The target is a ubiquitin-like domain-containing protein from Glomeraceae.

Target sequence: MSSGADNDNIILHCLIVPCGELHSLLRDQVVQVVTVGRSQAVSVLEATIQSRLGAPFNNIRLKIRQVYPREAPMQPQDLISIFFNEEPRADYFHVVAQPLLGSE

Starting minibinder: GPEYYISRKAFLDALDEAEKKIGKTMSEIFKKALEIIVSSKSPSRKMAKKLLEEFLELEKKANQ

The two are predicted to dock like this:
């Protein structure tokens, strides 16, 4: 990442709710630190989290929402910058992701 | 305000405490960690309570 990429990339502290198909995740899968570009879509954040979960959990769709500095649903097509203008304070978790239920 | 945020320190400390106390699946440990925060003087109490309620709803749906 270059200096320009530093202005675009932000660090998000994420909680992945270990419920349903995810009930036996490991600590490092539940508490994730991810780097994502502000110009990227939320779908990229989902894929990054899924990659960290690994098989067999890496194809489980996630409902993602912002929990800092405000609470808001994060739709796959939304840009990260809608929710995070600047790198958010590291003192807090920024997003919560949970398995989608009942989808097709 | 700050009672609607999840402090990383508070949650990680509660997670550590829960792991020591029950040592079960991460699902059970996660739930216990939220209960510890809700019962404490932590400024994260309200968000932890909200997450706990949501967790319990997800468990109910998963069991149907």
């Amino acid at each position: 990442m270059s200096s320009g990429a530093d202005n675009d990339n932000i660090i998000l502290h994420c909680l992945i709710v270990p419920c349903g198909e995810l009930h036996s995740l490991l600590r490092d899968q539940v508490v994730q630190v991810v780097t994502v570009g502000r110009s990227q879509a939320v779908s990229v954040l989902e894929a990054t989290i899924q990659s960290r979960l690994g098989a067999p959990f890496n194809n489980i769709r996630l409902k993602i929402r912002q929990v800092y500095p405000r609470e808001a649903p994060m739709q796959p097509q939304d840009l990260i910058s809608i929710f995070f203008n600047e790198e958010p304070r590291a003192d807090y978790f920024h997003v919560v992701a949970q398995p989608l239920l009942g989808s097709e | 305000g700050p009672e609607y945020y999840i402090s990383r320190k508070a949650f990680l400390d509660a997670l550590d405490e829960a792991e020591k106390k029950i040592g079960k699946t991460m699902s059970e440990i996660f739930k216990k960690a939220l209960e510890i925060i809700v019962s404490s003087k932590s400024p994260s109490r309200k968000m932890a309570k909200k997450l706990l309620e949501e967790f319990l709803e997800l468990e109910k749906k998963a069991n149907q």

All the structures and changes in binding described here come from computation, not from experiment.

The first trial, p.Leu15Tyr in the binder's first helix, is expected to reduce affinity sharply. Tyrosine rests against the target's Arg27 just as leucine does, but the binder's Glu19 loses its salt bridge to that arginine. The bulkier ring may disturb the arrangement around Arg27.

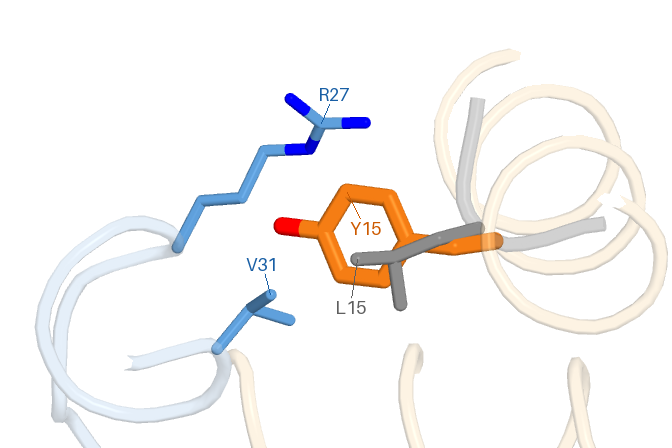
The p.Leu15Tyr mutation beside target Arg27 and Val31, with the old side chain in gray, the new one in orange and target residues in blue. Only one of the repeated predictions is pictured each time, with dashes for its possible hydrogen bonds; the text follows the consensus of the predictions, so the two can differ.

In the same helix, p.Leu12Ile is expected to leave affinity about the same. Both isomers lie against the target's Val31, which seems to accept either hydrophobic shape. The starting design remains the template, the best design so far, on which each trial is built.

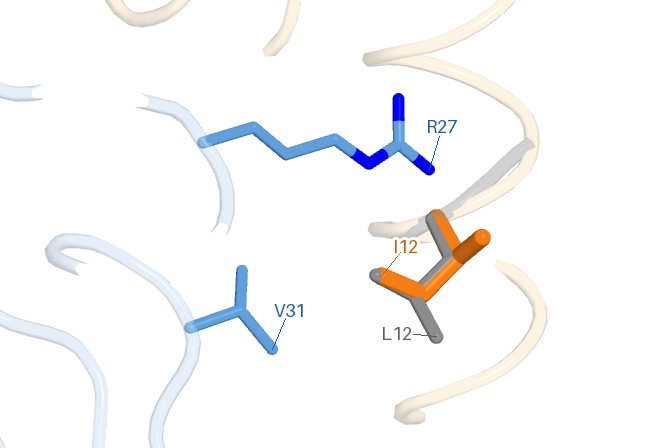
The p.Leu12Ile mutation near target Arg27 and Val31.

An aromatic ring at that position, p.Leu12Phe, also makes little predicted difference. Phenylalanine keeps the contact with target Val31. In the second helix, binder Met26 slips away from target Pro18 and binder Ser27 loses its backbone hydrogen bond to target His23, at no evident net cost. Leucine stays.

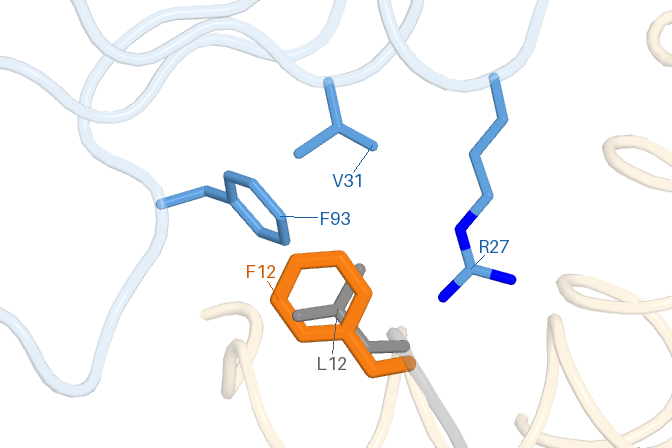
The p.Leu12Phe mutation with target Arg27, Val31 and Phe93.

The pair p.Arg8Glu/p.Ser27Ala is expected to reduce affinity greatly. In the first helix, glutamate keeps arginine's hydrogen bonds to target His13 and the Asp91 backbone, but loses the one to Ala90 and, of the surrounding surface, nestles against only Phe93. It also puts a negative charge near Asp91. In the second helix, alanine still touches target His23 but lacks serine's hydrogen bonds to the His23 and Pro18 backbones. Either mutation could be responsible.

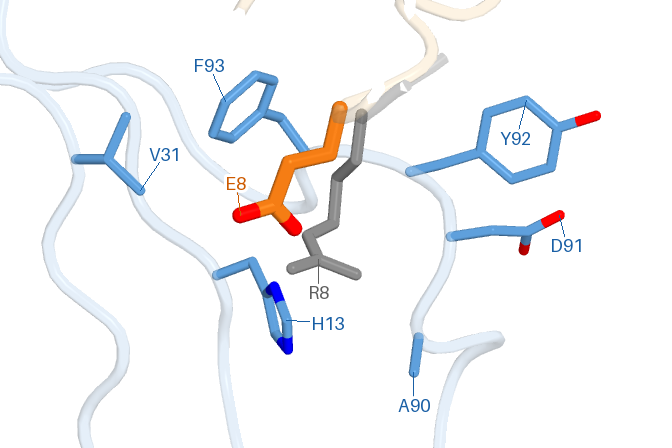
The p.Arg8Glu mutation among target His13, Val31, Ala90, Asp91, Tyr92 and Phe93.

With p.Ile6Val, in the loop before the first helix, predicted affinity hardly moves. The smaller valine preserves both the backbone hydrogen bond and the hydrophobic contact with target Phe93, so isoleucine's extra carbon appears to matter little. The template is unchanged.

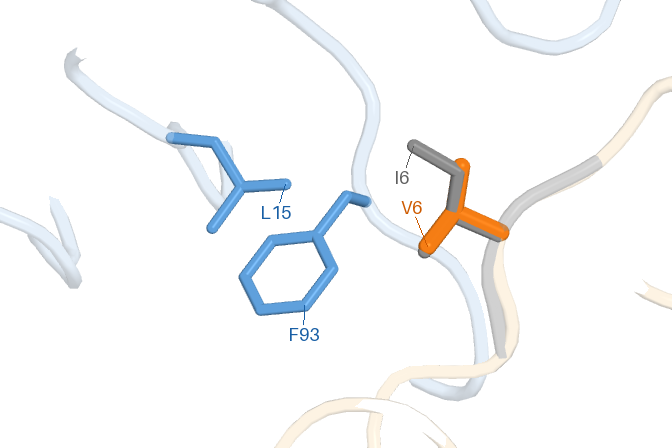
The p.Ile6Val mutation beside target Leu15 and Phe93.

In the second helix, p.Phe30Asn is expected to reduce affinity by a wide margin. The phenyl ring covers a hydrophobic patch formed by the target's Val17, Pro18 and Val30, whereas asparagine reaches only Pro18. A small polar amide is probably a poor partner for these side chains, which offer it no hydrogen bonds.

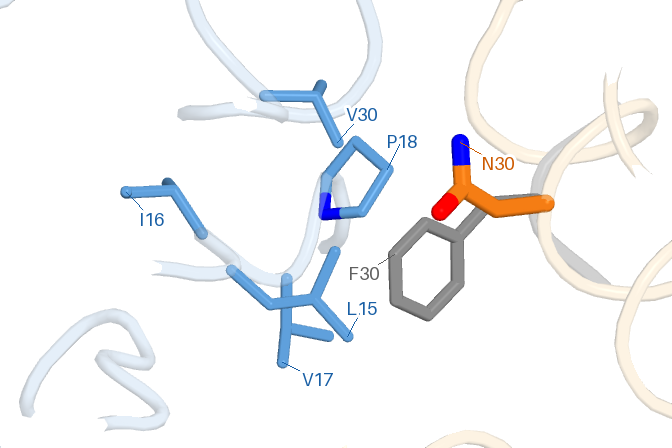
The p.Phe30Asn mutation facing target Leu15, Ile16, Val17, Pro18 and Val30.

Next comes p.Arg8Val, which is expected to enhance affinity. Valine fits against target His13, Asp91, Tyr92 and Phe93 and keeps the backbone hydrogen bond to Asp91, while binder Phe30 gains a contact with target Leu15. Arginine's hydrogen bonds to His13 and Ala90 are gone, so they seem dispensable. A compact, uncharged side chain may fill this site at less cost than a long, flexible one. This design becomes the template.

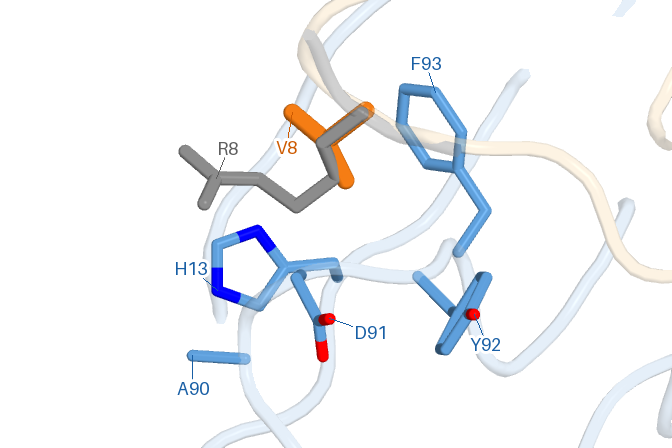
The p.Arg8Val mutation with target His13, Ala90, Asp91, Tyr92 and Phe93.

Together, p.Ser27Glu/p.Glu28Lys are expected to reduce affinity. Glutamate at 27 leans on target Pro18 and His23, but the backbone hydrogen bond to His23 disappears, as does the contact between binder Phe30 and target Leu15. Position 28 has no lasting hold on the target with either residue.

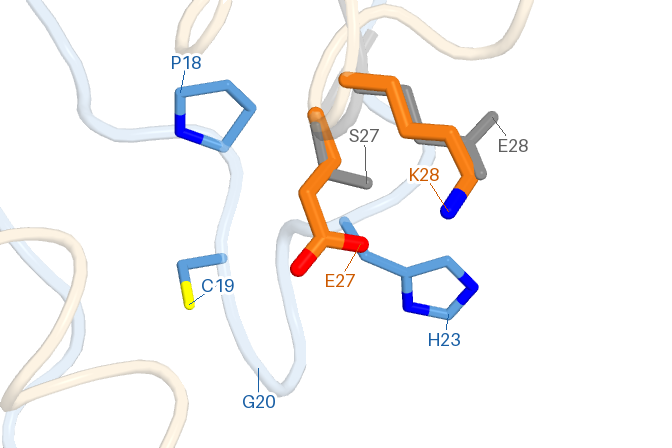
The p.Ser27Glu/p.Glu28Lys mutations near target Pro18, Cys19, Gly20 and His23.

On its own, p.Ser27Glu is likewise expected to reduce affinity, so the lysine is not needed for a loss. Glutamate only grazes target Pro18, Cys19 and His23, and the backbone hydrogen bond is again missing. The small serine may let the second helix sit close enough to make that bond, and it is retained.

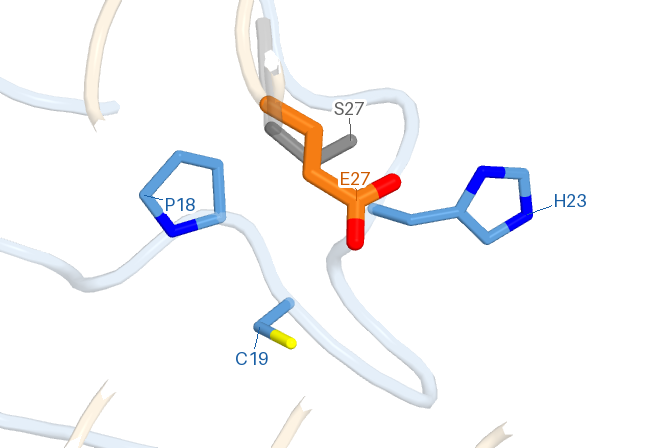
The p.Ser27Glu mutation alongside target Pro18, Cys19 and His23.

Just before the first helix, p.Ser7Arg is expected to reduce affinity. Serine only brushes target Asp91, Tyr92 and Phe93. Arginine settles against Tyr92 but forms no salt bridge with Asp91, and binder Phe30 loses touch with target Leu15. The larger residue may shift how the binder sits, though the contacts leave the cause uncertain.

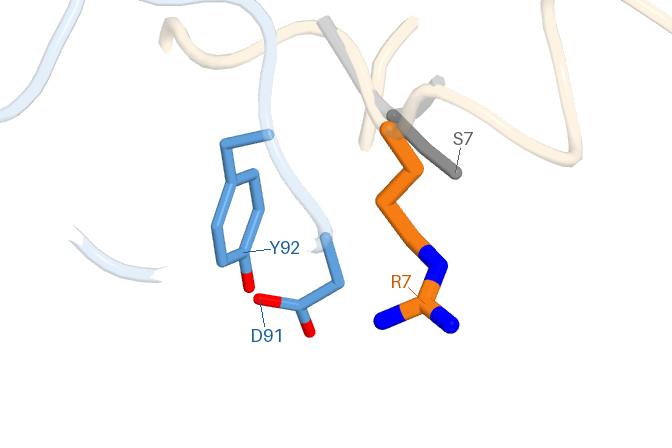
The p.Ser7Arg mutation next to target Asp91 and Tyr92.

The combination p.Ile6Leu/p.Lys9Gly/p.Thr25Asp is expected to enhance affinity and becomes the template. Leucine engages target Phe93 as isoleucine does. Position 9, in the first helix, has no persistent contact before or after, and aspartate at 25, in the loop before the second helix, gives up threonine's faint touch on target His23.

Elsewhere, binder Met26 gains target Leu26, and binder Leu58 gains target Ser103. However, binder Leu12 leaves target Val31, and binder Ser27 loses its hold on His23. These mixed changes do not readily explain the gain, and no single mutation can be credited.

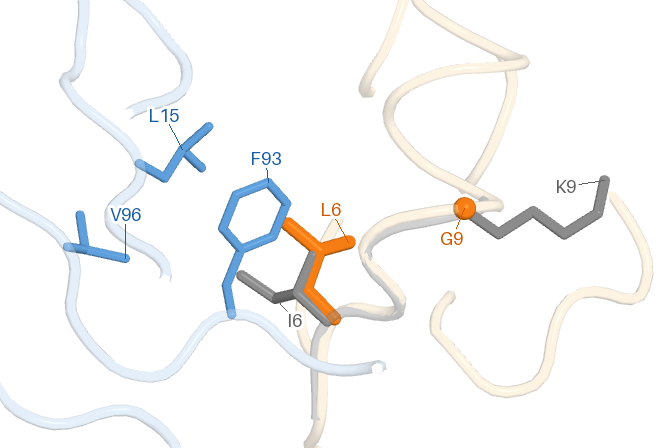
The p.Ile6Leu/p.Lys9Gly mutations, with target Leu15, Phe93 and Val96.

On this template, p.Ser27Glu is expected to leave affinity essentially unchanged. Serine here only skims target Pro18 and His23, while glutamate rests on His23. Binder Leu58 trades target Ser103 for Pro99 and Leu101, binder Lys61 also meets Leu101, and binder Met26 loses target Leu26. The mutation may be harmless now because there is no backbone hydrogen bond at position 27 left to lose. It is not carried forward.

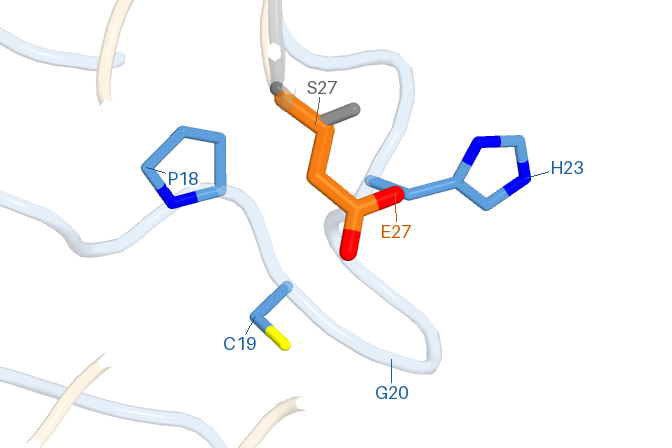
The p.Ser27Glu mutation with target Pro18, Cys19, Gly20 and His23.

Little change in affinity is predicted for p.Tyr5Phe, in the binder's opening loop. Removing the hydroxyl removes a hydrogen bond to the backbone of target Pro69, but the ring still lies against Tyr68, Pro69 and Tyr92. That suggests the ring does most of the work. The template keeps tyrosine.

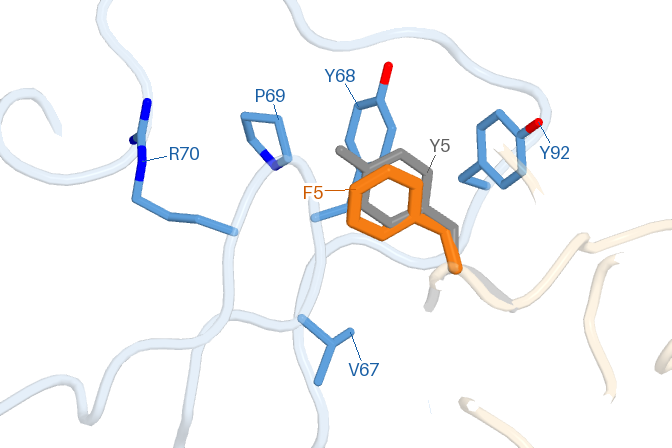
The p.Tyr5Phe mutation among target Val67, Tyr68, Pro69, Arg70 and Tyr92.

The pair p.Ala10Asp/p.Ile22Val is expected to enhance affinity. Neither position, one in the first helix and one in the following loop, holds a contact with the target before or after. Yet binder Asp25 and the backbone of binder Met26 now hydrogen-bond to target His23, and binder Leu12 returns to target Val31. Binder Glu19 loses its salt bridge to target Arg27, and binder Lys50 and Leu58 draw back from target Glu71 and Ser103, respectively.

The effect is presumably indirect, perhaps through better seating of the loop against His23, and the two mutations cannot be separated. Both join the template.

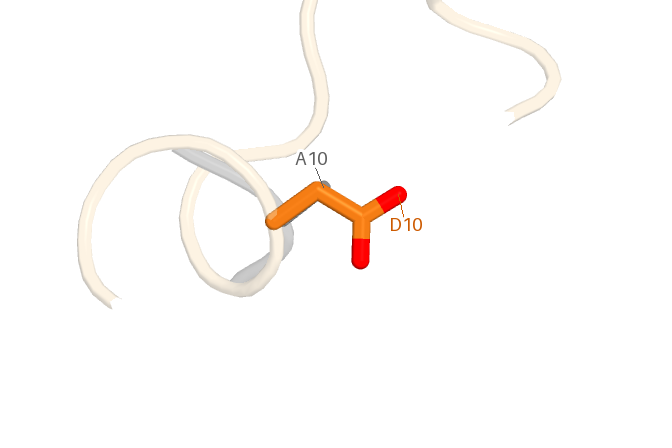
The p.Ala10Asp mutation, with no target residue close enough to be drawn.

Affinity is expected to fall with p.Phe30Gly. Glycine abandons the ring's contacts with target Leu15, Val17, Pro18 and Val30, and may also loosen the helix. In the third helix, Met47 and Lys50 move against target Glu71, and Phe55 against Pro18, apparently without making up the loss. As with asparagine, the likely problem is leaving the hydrophobic patch uncovered.

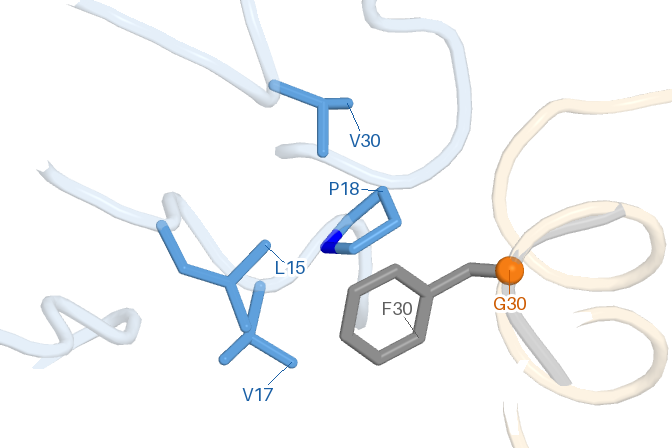
The p.Phe30Gly mutation opposite target Leu15, Val17, Pro18 and Val30.

The combination p.Leu6Ile/p.Ser27Tyr/p.Leu51Asp is expected to reduce affinity steeply. Isoleucine keeps the contacts with target Phe93. Tyrosine at 27 meets target Cys19 instead of His23, losing the backbone hydrogen bond that serine makes in this template, and binder Asp25 loses its bond to His23 too. In the third helix, aspartate at 51 swaps leucine's hydrophobic contact with target Val96 for a salt bridge with Arg65.

Binder Glu19 regains its salt bridge with target Arg27, but extra ion pairs do not rescue the design. The changes at 27 and 51 are the likelier causes, although neither is tested alone.

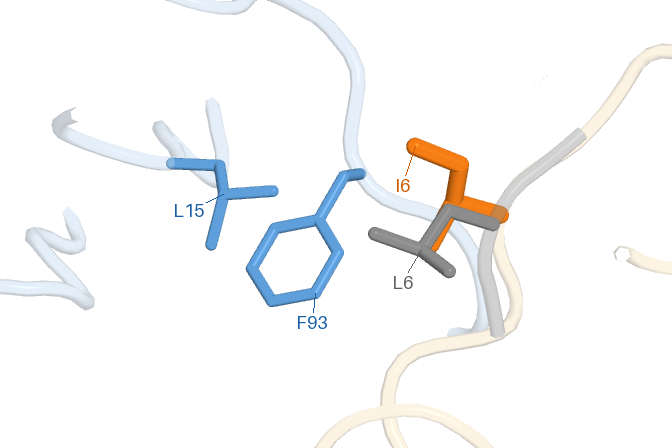
The p.Leu6Ile mutation beside target Leu15 and Phe93.

The best design overall carries p.Ile6Leu/p.Arg8Val/p.Lys9Gly/p.Ala10Asp/p.Ile22Val/p.Thr25Asp. Together these are expected to enhance affinity greatly over the start, and the modelled interface is a confident one.

Final minibinder: GPEYYLSVGDFLDALDEAEKKVGKDMSEIFKKALEIIVSSKSPSRKMAKKLLEEFLELEKKANQ

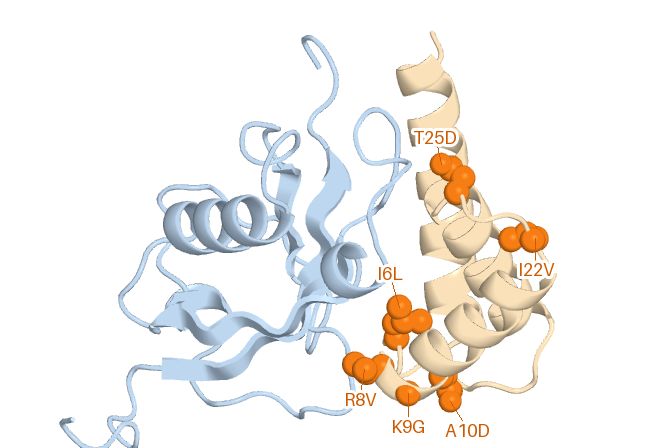
The final complex, with the target in pale blue, the binder in pale orange and side chains that differ from the start as orange spheres.

For this target, the predictions favor hydrophobic coverage framed by backbone hydrogen bonds. The clearest need is a large nonpolar residue such as phenylalanine at binder position 30, over target Leu15, Val17, Pro18 and Val30. Around target Tyr92 and Phe93, they favor an aromatic ring at binder position 5, an aliphatic residue at 6, serine over arginine at 7 and a compact valine at 8. Binder position 12 accepts several hydrophobic shapes, while 15 prefers leucine to tyrosine.

The best model holds target His23 through binder Asp25, Met26 and Ser27, and a small serine looks safest at 27. Binder Phe11, Met26, Met47, Leu51, Phe55 and Leu58 extend the hydrophobic surface, and Asp16, Lys50 and Glu54 form salt bridges with target Arg27, Glu71 and Arg65, respectively, though none of these is tested individually.

The predictions argue against a polar residue or glycine at binder position 30, and against larger residues at 27 when the backbone bond to His23 is in place. More tentatively, since these changes appear only in combinations, they also disfavor acidic residues at binder positions 8 and 51.